The starting design is an 89-residue minibinder that lays its second and third helices against a bacterial HD domain-containing protein.

Target sequence: MALSLADIHRLITRRGEEYYGAEGVSQREHALQCAELAEKAGASPALITAALLHDLGHLVHEMGDDPAAEGVDDVHQFLALPFLRPLFGDDVLEPIRLHVDAKRYLCAAQPGYRGMLSFASQRSLDLQGGTMTQSAAAEFIARPYAADAVRLRQWDDLAKVPGKATPSLEHYLAIAAEATRSVPA

Starting design: MSRAGRMREEAERELVEVRRAFRELEENYPYLSFADRLRRAQEFRRRANALWNRAVPYSPRVVRELDRYDFIVLRKLRELQEEAARAAS

From helix 2, Ala48, Asn49 and Trp52 gather around the target's Phe119, while Arg45 hydrogen-bonds to the backbone of target Gly115 and Leu117. From helix 3, Leu74, Leu77 and Arg78 cover target Met116, Asp67 meets target Ala22, and Phe71 rests on target Pro162.

All structures and binding changes here are computed from modelled interfaces, not measured. Each design makes substitutions in the baseline, the best binder so far, and is compared with it.

## Design 1: position 74

Should phenylalanine in place of Leu74 be considered a gain-of-binding substitution?

Prediction: No, it loses a great deal of binding. Leu74 sits against target Met116 and Ser118, and with phenylalanine the binder cannot be placed reliably. The rigid ring may be too large for this spot.

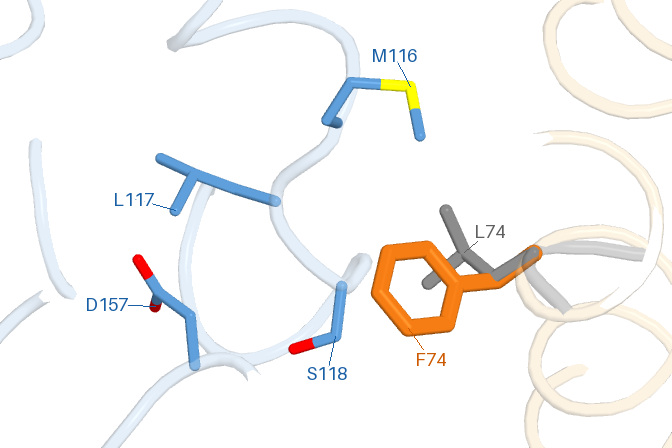
Phenylalanine (orange) in place of Leu74 (gray), overlaid on the baseline pose, with target Met116, Ser118 and Asp157 in blue. These views use one predicted model apiece and draw its polar contacts as dashes; the text follows the consensus of the predictions, so the two can differ.

## Design 2: position 74

Would tyrosine in place of Leu74 tighten or loosen the grip on the target?

Prediction: Loosen it sharply. Leucine's fit against target Met116 and Ser118 again gives way to an uncertain complex. Two similar results suggest that the site has little room for an aromatic ring.

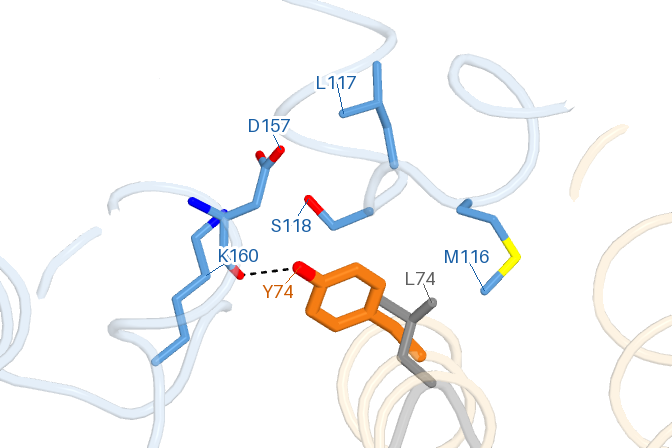
Tyrosine in place of Leu74, with target Met116, Ser118, Asp157 and Lys160.

## Design 3: position 48

Would a design with glutamate in place of Ala48 be preferred over the baseline for engaging the target?

Prediction: No, the baseline binds far better. Alanine's methyl group touches target Phe119, whereas glutamate yields no dependable arrangement. A longer, charged side chain is probably hard to accommodate against that nonpolar ring.

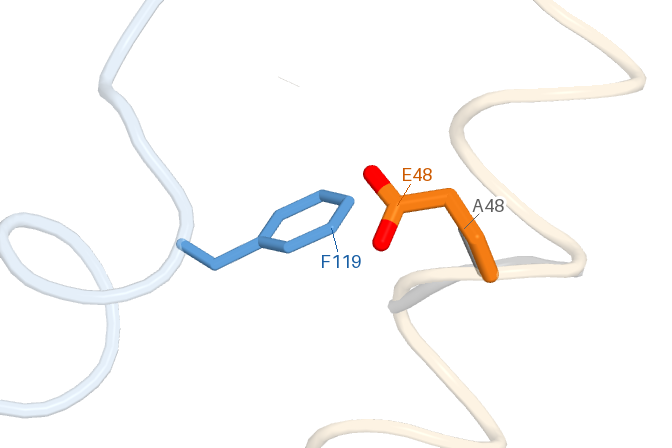
Glutamate in place of Ala48, overlaid on the baseline pose beside target Phe119.

## Design 4: position 49

Could histidine in place of Asn49 weaken the interaction?

Prediction: Unlikely; it should strengthen it. Both residues lie against target Phe119, so no new partner explains the gain, though histidine's flat ring may match the phenyl ring better than an amide does. This design becomes the baseline.

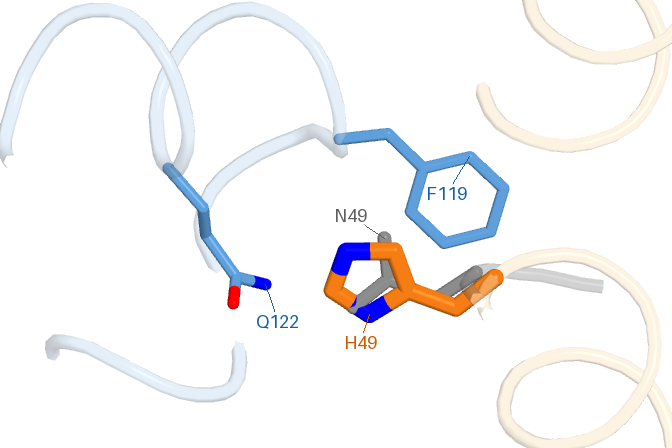
Histidine in place of Asn49, with target Phe119 and Gln122.

## Design 5: position 78

Does binding rise with leucine in place of Arg78?

Prediction: No, it stays about flat. Leucine leans on target Met116 as arginine does, suggesting that this contact needs a hydrocarbon surface more than a charge. The baseline keeps Arg78.

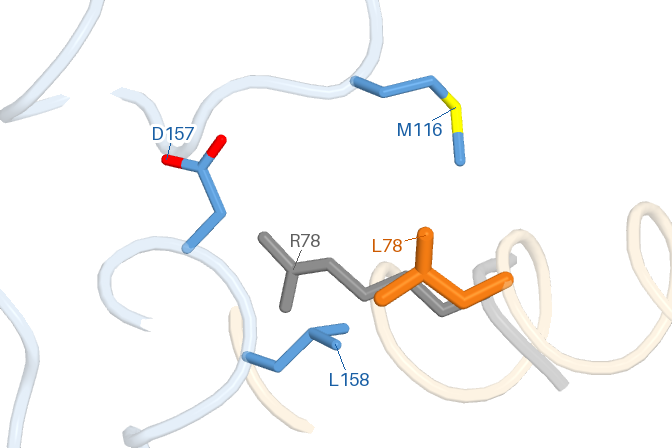
Leucine in place of Arg78, with target Met116, Asp157 and Leu158.

## Design 6: position 45

Should alanine in place of Arg45 count as a gain-of-binding substitution?

Prediction: No, it loses binding heavily. Arginine donates hydrogen bonds to the backbone of target Gly115 and Leu117, which a methyl group cannot do. No convincing complex emerges with alanine, so those bonds may anchor helix 2.

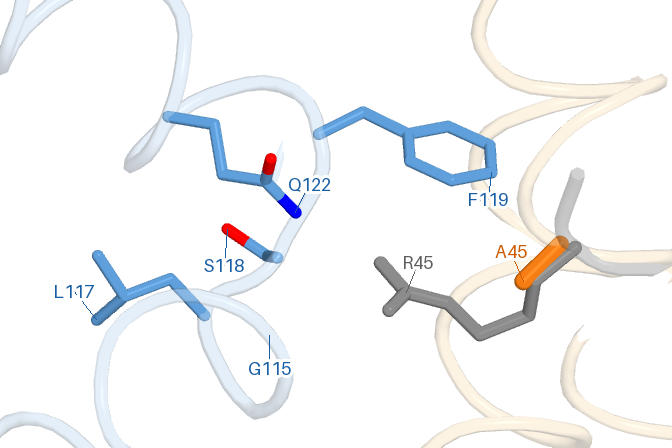
Alanine in place of Arg45, with target Gly115, Leu117 and Phe119.

## Design 7: position 49

Would tyrosine in place of His49 tighten or loosen the grip?

Prediction: Neither, likely. Tyrosine keeps the contact with target Phe119, reaches Gln122 and Arg123, and hydrogen-bonds to the target's Asp126 and Arg123 backbone. Binder Asn53 also gains hydrogen bonds to that arginine. These additions bring no clear benefit, perhaps because polar groups must shed water to form them. His49 stays.

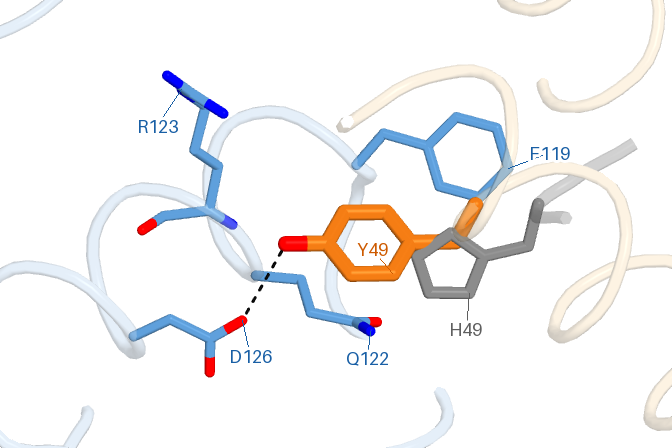
Tyrosine in place of His49, with target Phe119, Gln122, Arg123 and Asp126.

## Design 8: positions 67 and 75

Would a design with serine in place of Asp67 and histidine in place of Arg75 be preferred over the baseline?

Prediction: Yes, it binds better. Where aspartate simply touches target Ala22, serine hydrogen-bonds to its backbone and meets Glu23. Removing a negative charge beside that target glutamate may help. Arg75 only grazes target Val161 and Pro162, and histidine finds no lasting partner.

Elsewhere, binder Val63 reaches target Ala22, and binder Arg68 settles on target Gly24 and Pro162 as binder Phe71 leaves that proline. Neither substitution can be credited alone, and both enter the baseline.

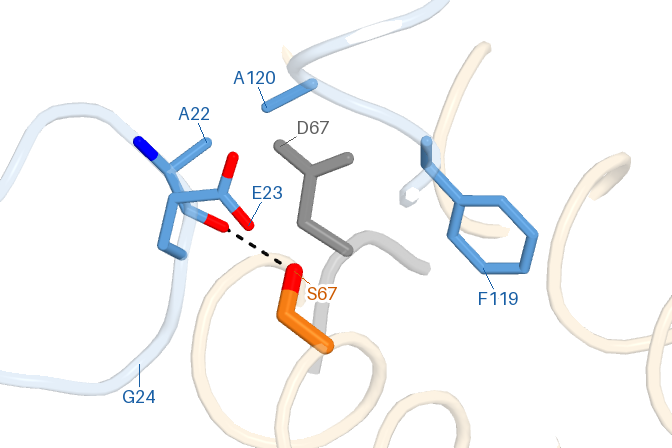
Serine in place of Asp67, with target Ala22, Glu23 and Gly24.

## Design 9: positions 45 and 81

Could glycine in place of Arg45, together with lysine in place of Gln81, weaken the interaction?

Prediction: Yes, it likely weakens it greatly. Glycine gives up the hydrogen bonds to target Gly115 and Leu117 and merely brushes Phe119, while lysine loses glutamine's contact with target Met116. Binder Asp70 gains contacts with target Ser118 and Phe119, but binder Phe71 parts from target Leu158. Given design 6, losing Arg45 could be explanation enough.

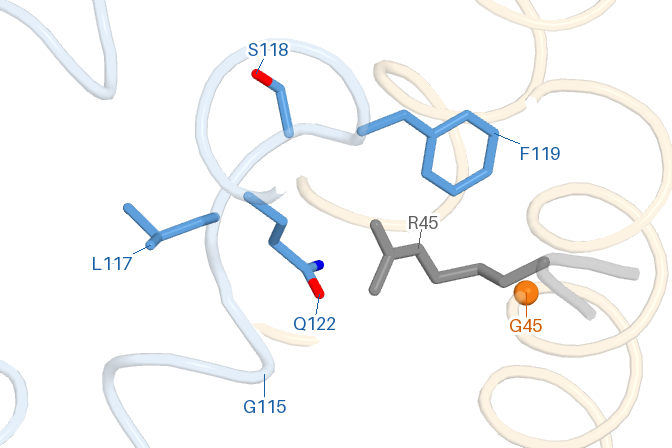
Glycine in place of Arg45, with target Gly115, Leu117 and Phe119.

## Design 10: position 68

Does binding rise with leucine in place of Arg68?

Prediction: No, it falls steeply. Arginine lies along target Gly24 and Pro162, and the shorter leucine holds neither. Nearby, binder Val63 loses target Ala22, Ser67 trades packing against target Glu23 for Ala22, and Phe71 switches from target Leu158 to Pro162. Binder Asp70 gains a hydrogen bond to the target's Phe119 backbone, apparently too little to compensate. Arginine's reach may help seat helix 3.

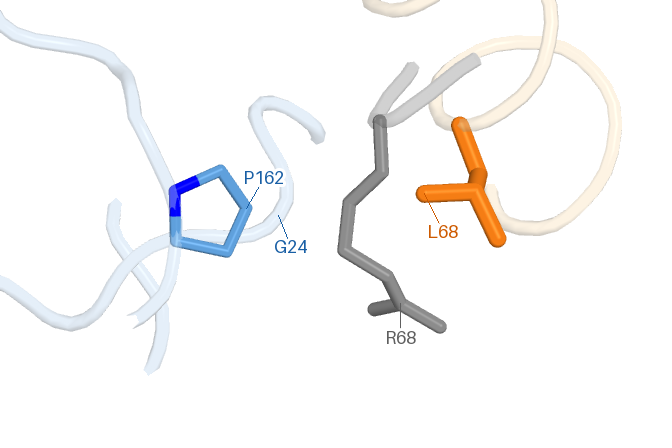
Leucine in place of Arg68, with target Gly24 and Pro162.

## Design 11: positions 49 and 64

Should methionine in place of His49, with proline in place of Arg64, be considered a gain-of-binding design?

Prediction: No, it loses binding. Methionine still touches target Phe119, but proline drops arginine's contact with target Tyr19. Proline may also disturb helix 3, or the ring at position 49 may be missed; the pair leaves the cause open.

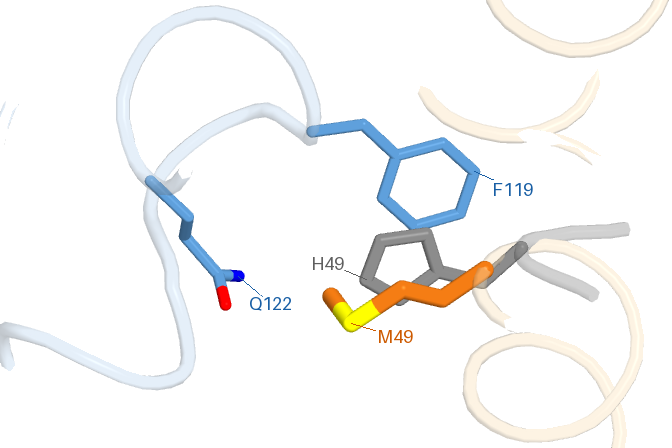
Methionine in place of His49, with target Phe119 and Gln122.

## Design 12: position 71

Would glycine in place of Phe71 tighten or loosen the grip?

Prediction: Tighten it greatly. Phenylalanine presses against target Leu158, Lys160 and Val161, whereas glycine only skims Lys160 and Pro162. Its neighbours in the binder gain, however: Ile72 meets target Pro162, and Asp70 and Arg78 hydrogen-bond to the backbone of target Phe119 and Asp157, respectively. Removing the bulky ring plausibly lets the helix sit more snugly. This design becomes the baseline.

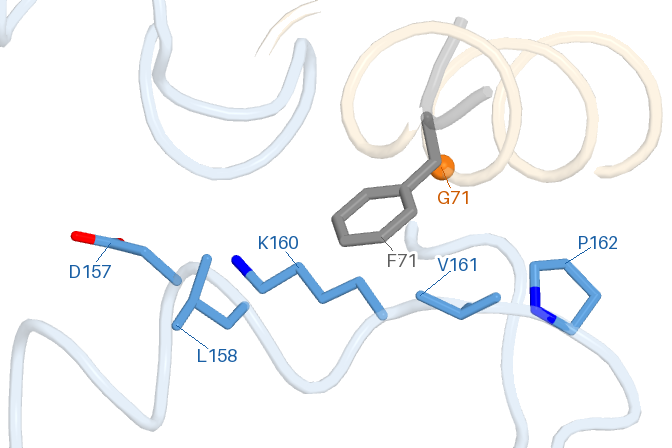
Glycine in place of Phe71, with target Asp157, Leu158, Lys160, Val161 and Pro162.

## Design 13: positions 45 and 64

Would a design with aspartate in place of Arg45 and tyrosine in place of Arg64 be preferred over the baseline?

Prediction: No, the baseline binds far better. Aspartate still touches target Phe119 but cannot donate arginine's hydrogen bonds to the Gly115 and Leu117 backbone. Tyrosine exchanges target Tyr20 for Tyr19 and Gly24, and binder Asp70 picks up target Ser118. The earlier results make position 45 the likelier cause, though the tyrosine may contribute.

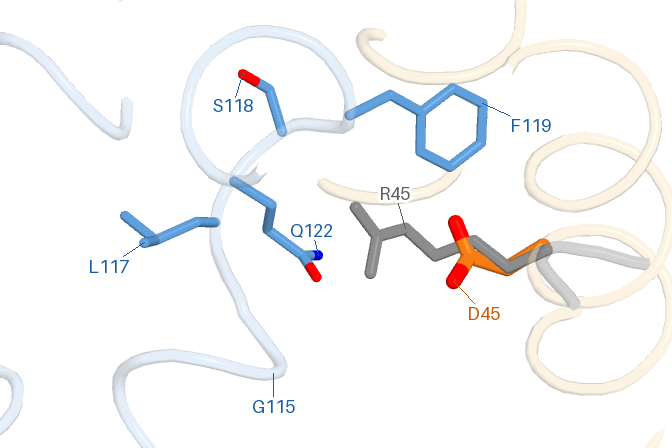
Aspartate in place of Arg45, with target Gly115, Leu117 and Phe119.

## Design 14: positions 68 and 75

Could proline in place of Arg68, with phenylalanine in place of His75, weaken the interaction?

Prediction: Yes, it likely weakens it severely. Proline retains the contacts with target Gly24 and Pro162. Phenylalanine touches target Val161, as His75 does in this baseline, and adds Lys164. Binder Asp70 gains target Ser118, but binder Arg78 loses its hydrogen bonds to the backbone of target Met116 and Asp157. Proline may distort helix 3, although its effect is not isolated.

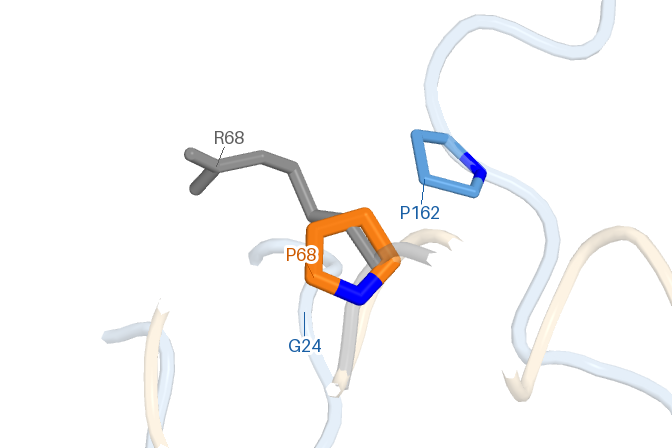
Proline in place of Arg68, with target Gly24 and Pro162.

## Design 15: positions 48 and 64

Does binding rise with arginine in place of Ala48 and phenylalanine in place of Arg64?

Prediction: No, it falls a long way. In the baseline, Ala48 touches target Phe119 and Arg64 touches target Tyr20; the new design has no trustworthy placement to compare. Crowding at position 48 would fit design 3, but either substitution could be responsible.

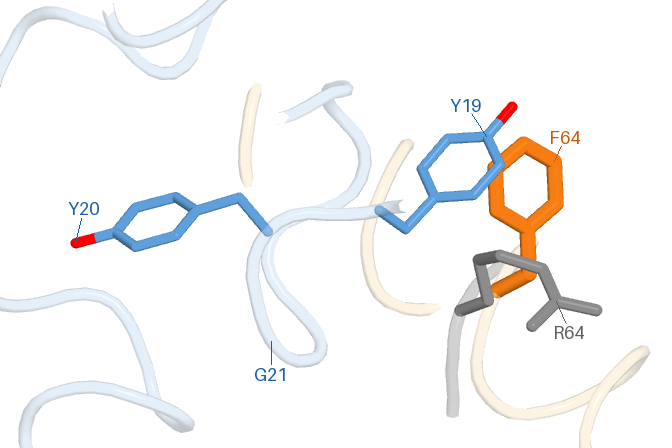
Phenylalanine in place of Arg64, with target Tyr19, Tyr20 and Gly21.

## What does this target want from a binder?

Design 12 is the best overall and is predicted to bind far better than the start. It carries histidine in place of Asn49, serine in place of Asp67, glycine in place of Phe71 and histidine in place of Arg75.

Final design: MSRAGRMREEAERELVEVRRAFRELEENYPYLSFADRLRRAQEFRRRAHALWNRAVPYSPRVVRELSRYDGIVLHKLRELQEEAARAAS

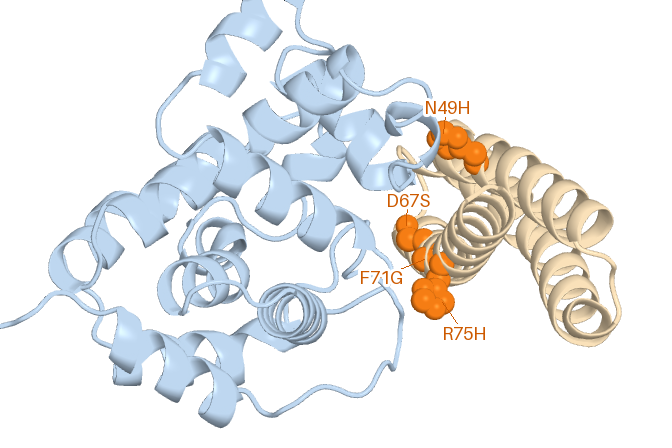
The final complex, with the target in pale blue, the binder in pale orange and the side chains that differ from the start as orange spheres.

On binder helix 2, the predictions favor arginine at 45 to hydrogen-bond with the target backbone. Around target Phe119, they favor a small residue at 48 and a ring, histidine or tyrosine, at 49, alongside the untested Trp52.

On helix 3, they favor leucine at 74 against target Met116 and Ser118, arginine at 68 reaching target Gly24 and Pro162, and glycine over phenylalanine at 71. Serine at 67, beside target Ala22 and Glu23, is favored in combination with histidine at 75. Position 78 accepts leucine as well as arginine in the baseline where they are compared.

The predictions argue against replacing Arg45, putting long charged side chains at 48 or aromatic rings at 74 and, less certainly, introducing proline at 64 or 68. Extra contacts alone do not ensure better predicted binding, and removing a side chain can help when it lets its neighbours reach the target.